What a helix-turn-helix regulator asks of a nanobody, one substitution at a time

Target, a DNA-binding transcriptional regulator of the XRE family from unclassified Prevotella (possibly one domain of it): MTDRDETRRRIGLRIAEIRAARKISQTQLAGLTGIKQGNISRIELGRYSVGLDTLETIARALGCTVDFVEAGE
Binder, the starting nanobody (VHH): QVQLQESGGGLVQAGGSLRLSCAASGRTSGIFWIGWFRQAPGKEREFVATVFVDDGKLVYADFVKGRFTLSRDNAKNMVYLQMNSLKPEDTAVYYCGALAPRDSSSPSGFPDYWGQGTQVTVSS

Predicted complex (target, then binder):
């Protein structure tokens, strides 16, 4: 099963993928969210565990919502 | 989709003011955020200011430091950037940009919505 480090890396990678697909730089995302660019980088690399409010702030800047995915999907 | 058209750029002396306008048309009801970015020659397009449509929250880049004010006229689908105390380093092409929901028929993911840009030149 997924340990906490693996989940953090997977979510961070997903953020980076969506951001890049929209051609938003890390610096631009930092501006849109009010999060320092260095922390955006750490989040995307899975080096930083974020609370739900921070994750929702990033999600809304990327036009996403935060939800649960049932296992087996 | 969404179309964006900027206006209001021009040449201004340092310390002066300009007001940029962005007219949004098309499928505007789905916009997540709309705002301003700028690009100086040889640099990446950088964030200036945006408004999140759902709650009206305004976010500004640090370099703005209260010099620019973003406002929105929902009835006219207009977004304005009032730029005061302009400096030569504010010289750039200013772009209106918006993020809108993915069109489920789009084959490549989320579309980028950018205007054509309006030149702002601040002379010393």
């Amino acid at each position: 099963m997924t340990d906490r480090d693996e989940t953090r890396r997977r979510i961070g990678l997903r953020i980076a993928e969506i951001r890049a697909a929209r051609k938003i730089s890390q610096t631009q995302l930092a501006g849109l969210t009010g999060i320092k660019q260095g922390n955006i980088s750490r989040i995307e690399l899975g080096r930083y565990s974020v609370g739900l409010d921070t994750l929702e702030t990033i999600a809304r800047a990327l036009g996403c919502t935060v939800d649960f995915v049932e296992a087996g999907e | 989709q969404v179309q964006l058209q900027e206006s209001g750029g021009g040449l201004v002396q340092a310390g002066g003011s300009l007001r940029l306008s962005c007219a949004a048309s098309g499928r505007t009801s789905g916009i997540f955020w709309i705002g301003w970015f700028r690009q100086a020659p040889g640099k990446e397009r950088e964030f200036v200011a945006t408004v999140f449509v759902d709650d009206g929250k305004l976010v500004y880049a640090d370099f703005v430091k209260g010099r620019f004010t973003l406002s929105r006229d929902n009835a006219k689908n207009m977004v304005y950037l009032q730029m005061n105390s302009l400096k030569p380093e504010d010289t750039a092409v200013y772009y209106c940009g918006a993020l809108a929901p993915r069109d489920s028929s789009s084959p490549s993911g989320f579309p980028d919505y950018w205007g054509q840009g309006t030149q702002v030149t601040v002379s010393s």

Regulators of this family typically grip DNA through a helix-turn-helix fold. The nanobody sits on a site built from helix residues A21, R22, T27, Q28, G31, L32, T33, R60, A61 and L62 of the target, joined by loop residues K23, I24, S25 and G63. The site is part greasy, part positively charged. Binder numbers simply count along the chain shown, so they differ from standard antibody numbering.

At the start, the binder's W33 (CDR1) packs against the target's L32 and A61 and hydrogen-bonds to the backbone of A61, while F32 beside it covers G63. In CDR2, T50 rests on L32, F52 on R60 and A61, and D54 and D55 form salt bridges with R60; K57 brings a like charge near that arginine. In CDR3, L99 lies against R22 and L62, and F110 against R22. From the framework, F47 packs on G31 and L32, and the backbone of R45 hydrogen-bonds to Q28.

The structures and binding effects described here are all calculated, not measured. Each mutant is compared with the parent sequence, meaning the best design so far.

Start with two aromatic residues, one in CDR2 and one in CDR3. What happens when the mutant carries F52Y and F110I together?

Result: It is a better predicted binder than the parent sequence, and both substitutions are carried forward. Y52 keeps the packing on the target's R60 and A61 and adds a hydrogen bond to the backbone of L32. I110 gives up the packing on R22 and only grazes A21. The polar hydroxyl that tyrosine adds to the ring probably helps, though the pair is not separated here.

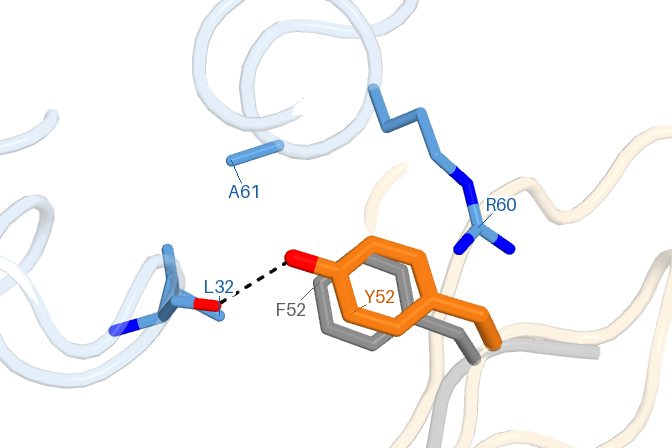
Close-up of F52Y, with the old side chain gray, the new one orange and the target's L32, R60 and A61 blue. Here and below, any dashes link polar atoms that lie close in one sampled model; the text counts only contacts that most of the models share.

The same two positions change again: Y52P in CDR2 and I110V in CDR3. How does this mutant compare?

Result: Predicted affinity is far lower, and the parent sequence stays as it is. The model finds no bound arrangement it can trust, so there are no new contacts to read. Y52 had been packing on the target's R60 and A61 and bonding to the L32 backbone. Proline has neither an aromatic ring nor a hydroxyl, which may be why this arrangement is lost, but I110V changes at the same time.

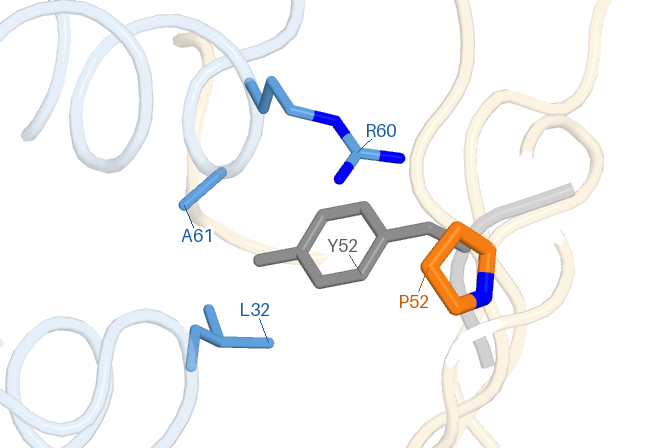
Close-up of Y52P, laid onto the earlier design's pose, with the target's L32, R60 and A61.

Next come T50N and Y52W in CDR2, with G109K in CDR3. Does a larger ring at 52, with two new polar neighbors, suit the site?

Result: The predicted effect is strongly negative, and none of the three is kept. Again the model commits to no binding pose. In the parent sequence, T50 packs on the target's L32, Y52 holds R60, A61 and the L32 backbone, and G109 makes slight contact with K23. Placing a lysine near the target's own K23 could add charge repulsion, but the three substitutions cannot be told apart.

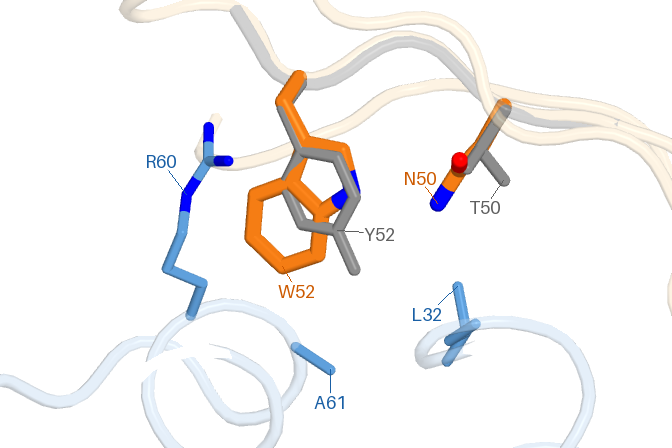
Close-up of Y52W and T50N, laid onto the earlier design's pose, with the target's L32, R60 and A61.

A single substitution now, in CDR1: W33E. Can an acidic side chain stand in for the tryptophan?

Result: This mutant is expected to be a much weaker binder, and W33 stays. No reliable complex is predicted. W33 had packed on the target's L32 and A61 and hydrogen-bonded to the A61 backbone. Glutamate is charged and has no ring, so it is probably a poor match for these greasy neighbors. Because nothing else changes, the predicted loss belongs to this position.

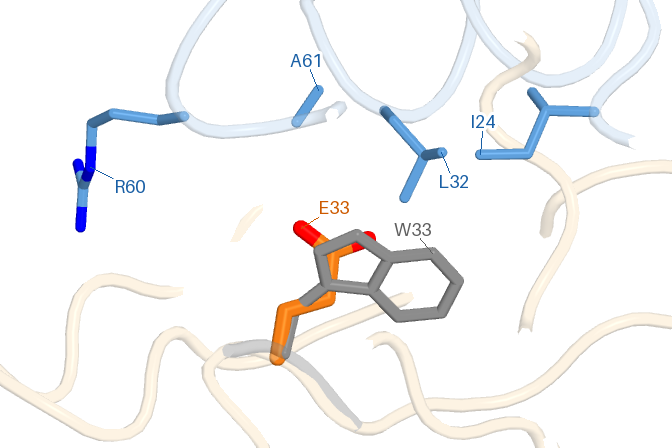
Close-up of W33E, laid onto the earlier design's pose, with the target's I24, L32, R60 and A61.

Three CDR3 positions change at once: P107Q, I110H and D112L. What does this do to the far end of the loop?

Result: The mutant is a far better predicted binder, and all three substitutions join the parent sequence. The clearest new contacts are at 110, where H110 packs on the target's R22 and G63 and hydrogen-bonds to the G63 backbone; I110 had only brushed A21. L112 touches R22, K23 and I24 lightly, much as D112 touched the first two, and position 107 has no steady contact before or after. Histidine is both aromatic and polar, which may suit this spot, but the gain belongs to the trio.

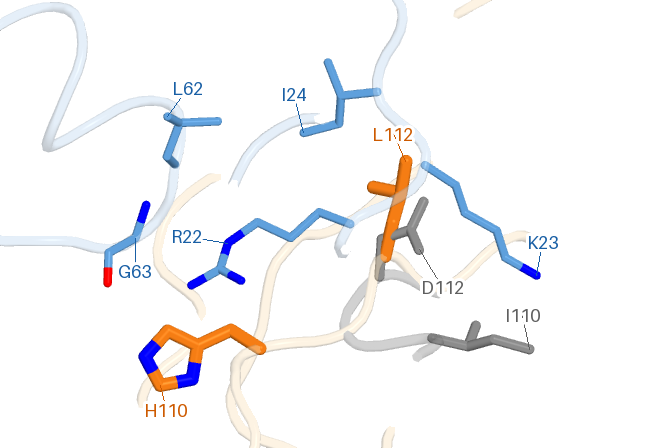
Close-up of I110H and D112L, with the old binder laid onto the new pose and the target's R22, K23, I24, L62 and G63.

Beside the new histidine lies a glycine. What if it gains a small greasy side chain, G109V?

Result: Predicted affinity is higher, and V109 is carried forward. G109 had made only faint contact with the target's R22, whereas V109 packs on A21. A likely reason is that valine offers a nonpolar surface to the nonpolar alanine, where glycine has no side chain to offer. This substitution stands alone, so the predicted gain is its own.

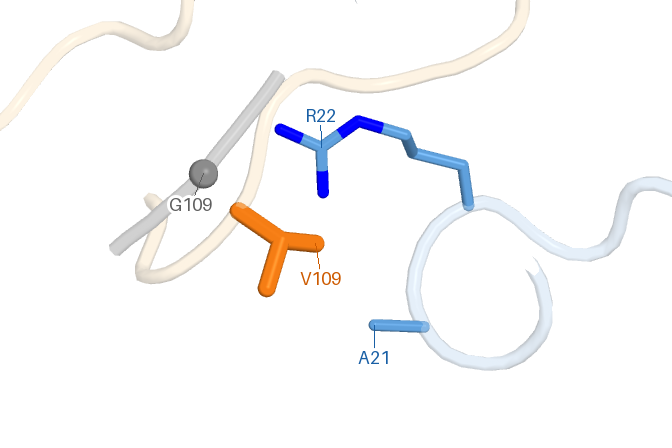
Close-up of G109V, with the target's A21 and R22.

Now V59L in CDR2 and L99R in CDR3. One swaps a greasy residue for a slightly larger one; the other brings in a positive charge. How does the mutant fare?

Result: It is a far poorer predicted binder, and the parent sequence is unchanged. The model no longer settles on a credible pose. L99 had packed on the target's R22 and L62, while V59 had only light contact with G31 and L32. Arginine would bring a positive charge toward R22, which is also positive, so repulsion is a plausible cause, though V59L is not ruled out.

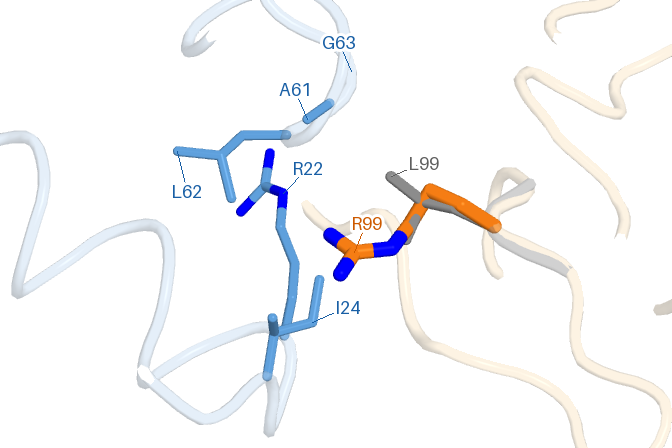
Close-up of L99R, laid onto the earlier design's pose, with the target's R22, I24, A61, L62 and G63.

Two neighboring acids in CDR2 face the target's R60. What if one becomes a neutral threonine, D55T?

Result: Predicted affinity is about the same, so the parent sequence keeps D55. The salt bridge from D55 to R60 disappears, and T55 touches that arginine only lightly. The binder's K57 also no longer sits close to R60. D54 keeps its own salt bridge, which may be enough to hold R60, and losing a nearby like charge may offset some of the cost.

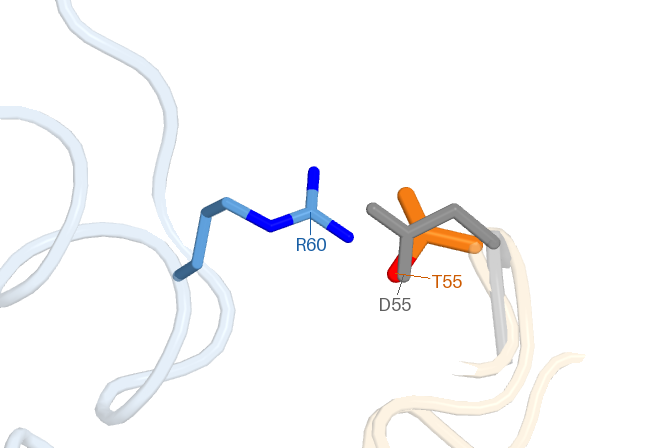
Close-up of D55T, with the target's R60.

The same position, with a side chain closer in shape to aspartate: D55N. Does keeping the size but dropping the charge matter?

Result: Again there is no real predicted difference, and D55 stays. N55 replaces the salt bridge with a hydrogen bond to the target's R60, and K57 once more loses its close approach to that residue. Together with the threonine mutant, this suggests that a negative charge at 55 is not essential while D54 is present.

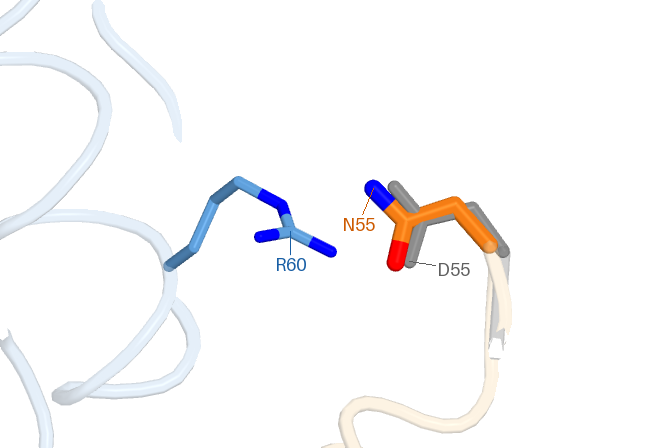
Close-up of D55N, with the target's R60.

Three aromatic positions shift together: F32W in CDR1, Y52F in CDR2 and H110Y in CDR3. Is one ring as good as another?

Result: The mutant is expected to be a much weaker binder, and nothing is carried forward. W32 actually gains contacts, packing on the target's R60 and G63 and hydrogen-bonding to the R60 backbone. F52 keeps its packing on R60 and A61 but loses the bond to the L32 backbone, and Y110 keeps R22 but loses G63. The lost polar contacts may outweigh the new one, though the shares cannot be divided.

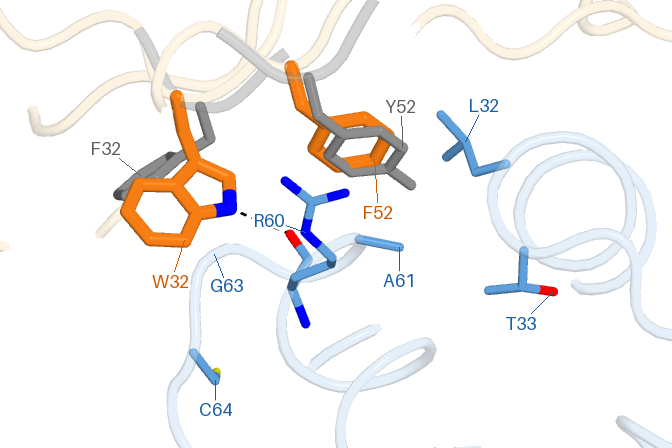
Close-up of Y52F and F32W, with the target's L32, T33, R60, A61, G63 and C64.

Back to CDR3, with R102S, V109G and H110F. What does the loop lose or gain?

Result: Predicted binding is worse, and the parent sequence stands. G109 has no steady contact, so the packing on the target's A21 is gone. F110 only skims R22 and G63, without the hydrogen bond to the G63 backbone, and Y52 loses its bond to the L32 backbone. Position 102 touches nothing steadily in either version. Phenylalanine lacks histidine's polar ring atoms, a likely part of the loss.

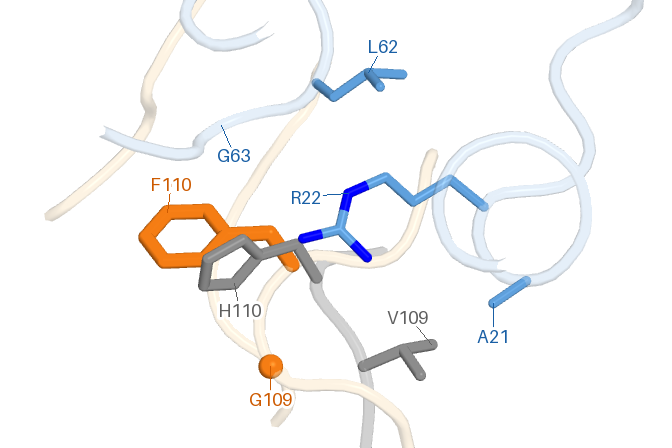
Close-up of H110F and V109G, with the target's A21, R22, L62 and G63.

V109G returns, this time with F32Y in CDR1. How does this pair do?

Result: The predicted effect is negative, and both substitutions are dropped. Y32 still packs on the target's G63, as F32 did. G109 loses the packing on A21, and the unchanged H110 loses both its packing on G63 and its hydrogen bond there. Removing valine's greasy side chain probably contributes, since adding it alone was predicted to help, but F32Y may also play a part.

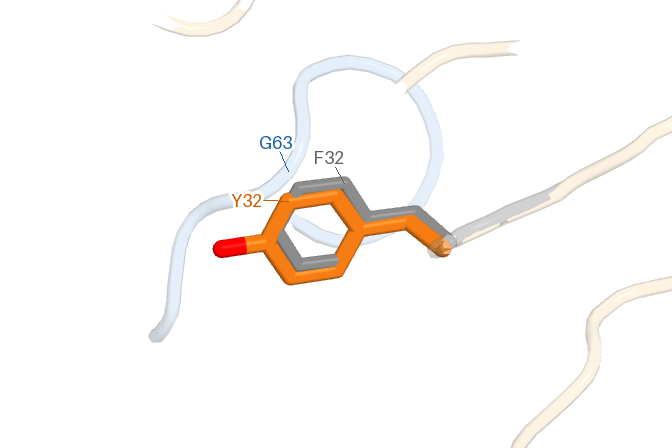
Close-up of F32Y, with the target's G63.

Two residues that pack on greasy parts of the target change next: T50V in CDR2 and L99H in CDR3. Does the site accept them?

Result: Predicted affinity is far lower, and the parent sequence remains. No dependable pose emerges. T50 had packed on the target's L32, and L99 on R22 and L62. Histidine is more polar than leucine and probably a poorer partner for L62. T50V makes its position greasier, so polarity does not offer the same explanation there, and its share is unknown.

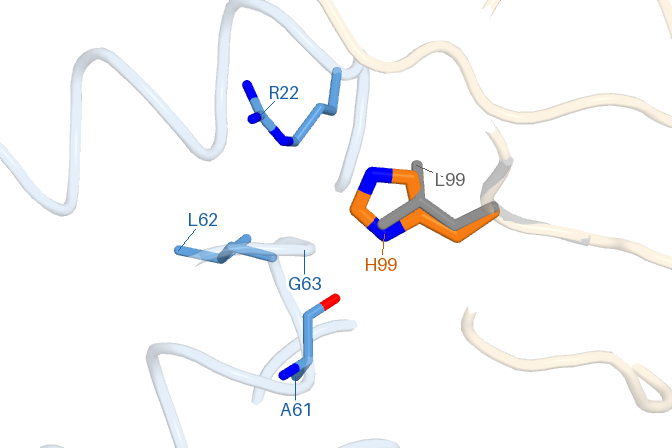
Close-up of L99H, laid onto the earlier design's pose, with the target's R22, A61, L62 and G63.

The next mutant combines F32L in CDR1 with Y52F and D54G in CDR2. Which contacts survive?

Result: It is a far poorer predicted binder, and none of the three is kept. L32 of the binder still packs on the target's G63, and F52 still packs on R60 and A61. But F52 lacks the bond to the L32 backbone, G54 has no steady contact where D54 had a salt bridge with R60, and H110 loses its packing on R22 and its bond to the G63 backbone. Losing the acid's charge opposite R60 is a plausible cause among several.

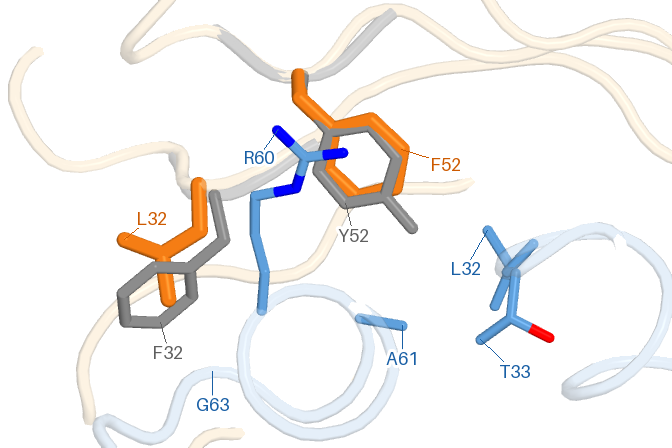
Close-up of Y52F and F32L, with the target's L32, T33, R60, A61 and G63.

W33K in CDR1 now joins Y52L in CDR2. Can a basic residue and a plain greasy one replace the two rings?

Result: The predicted effect is strongly negative, and both rings stay. The model offers no trustworthy complex. The parent sequence uses W33 on the target's L32 and A61, and Y52 on R60, A61 and the L32 backbone. Lysine, like glutamate before it, puts a charge where W33 met greasy residues, a likely problem; leucine also lacks tyrosine's hydroxyl.

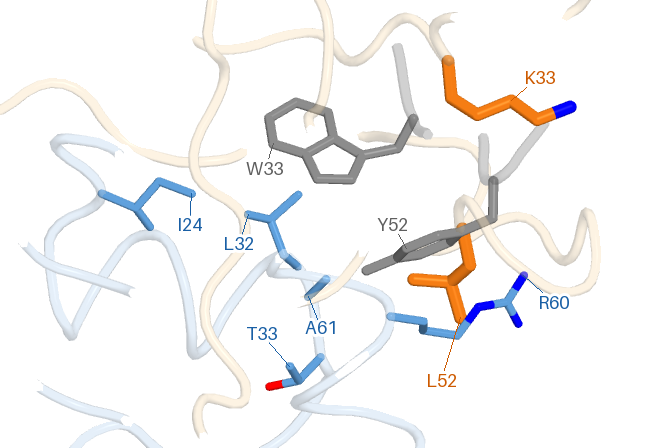
Close-up of W33K and Y52L, laid onto the earlier design's pose, with the target's I24, L32, T33, R60 and A61.

Two larger aromatic side chains enter CDR2: Y52W and V59Y. Does more surface mean more affinity?

Result: Predicted binding is far weaker, and the parent sequence is unchanged. Y59 gains packing on the target's L32, T33 and G34, where V59 had only slight contact with G31 and L32. W52, however, shifts to T57 and R60 of the target, losing A61 and the bond to the L32 backbone. The binder's K57 also moves out of R60's reach. The bulk of the new rings may disturb the fit, but the contacts alone do not explain so large a drop.

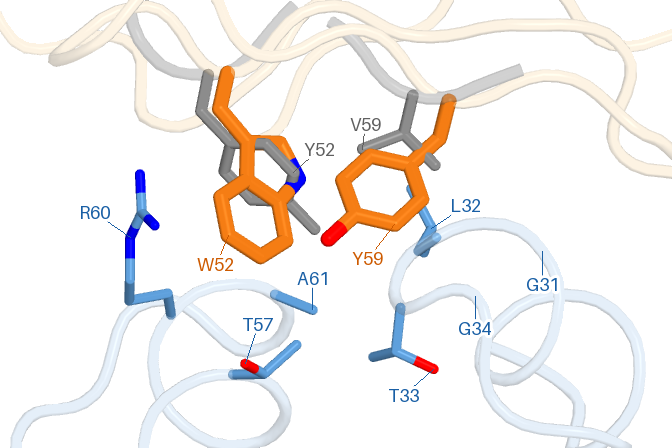
Close-up of Y52W and V59Y, with the target's G31, L32, T33, G34, T57, R60 and A61.

Finally, F32N in CDR1 meets V109F in CDR3. Do a polar residue at one and a bulky ring at the other fit the site?

Result: This mutant is expected to be a much weaker binder, and neither substitution is adopted. No convincing pose is predicted. F32 had packed on the target's G63, and V109 on A21. Asparagine is polar and has no ring to cover G63, while phenylalanine is much larger than valine; either could be the cause.

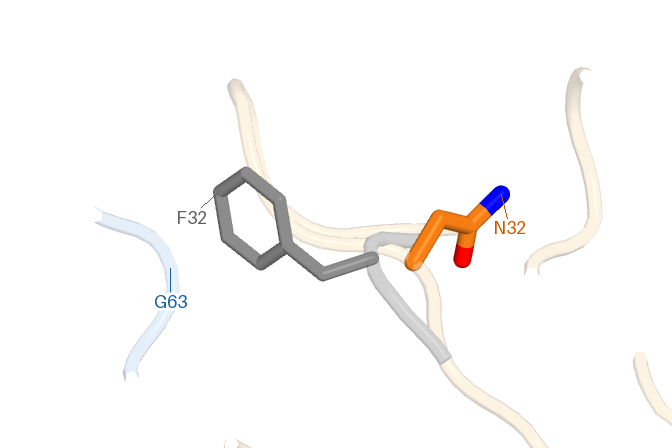
Close-up of F32N, laid onto the earlier design's pose, with the target's G63.

The best design is therefore the parent sequence as it stood after G109V. It differs from the start by F52Y, P107Q, F110H, G109V and D112L, and it is a far better predicted binder than the starting nanobody.

Final binder: QVQLQESGGGLVQAGGSLRLSCAASGRTSGIFWIGWFRQAPGKEREFVATVYVDDGKLVYADFVKGRFTLSRDNAKNMVYLQMNSLKPEDTAVYYCGALAPRDSSSQSVHPLYWGQGTQVTVSS

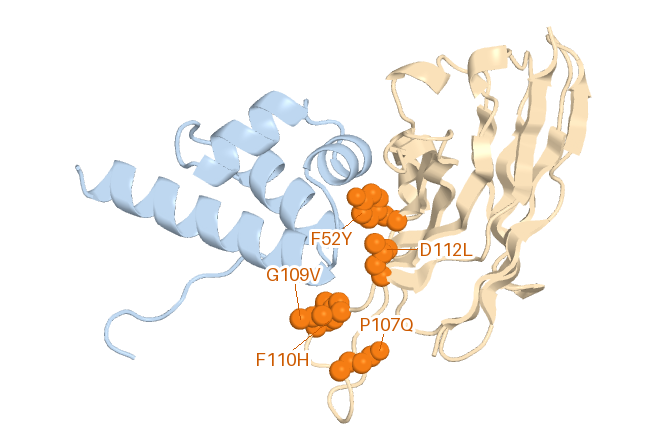
The whole final complex, with the target pale blue, the binder pale orange and the side chains that differ from the start as orange spheres.

What does this target want from a binder? The predictions favor a large aromatic at 33, tryptophan, against the target's L32 and A61. W33E alone is costly, and W33K is no better in its pair, so charge is best avoided there. At 52 they favor tyrosine, which combines packing on R60 and A61 with a hydrogen bond to the L32 backbone. Mutants with proline, tryptophan, phenylalanine or leucine there all fall far behind, though always with other substitutions present.

In CDR3, a greasy leucine at 99 suits R22 and L62; arginine and histidine both appear in much weaker mutants, each with a partner. A small greasy valine at 109 is the clearest single gain, while glycine, and possibly phenylalanine, looks less suitable. Histidine at 110 reaches R22 and G63 and comes with the largest gain, but P107Q and D112L arrive with it.

For the target's R60, an acid at 54 is the sensible choice, although its loss is seen only in a triple mutant. Position 55 is more forgiving, since threonine and asparagine do about as well as aspartate. F32 and T50 are best left alone: every mutant that changes them is predicted to be weaker, but none tests them singly. Whether any of these nanobodies truly binds remains unknown until someone measures it.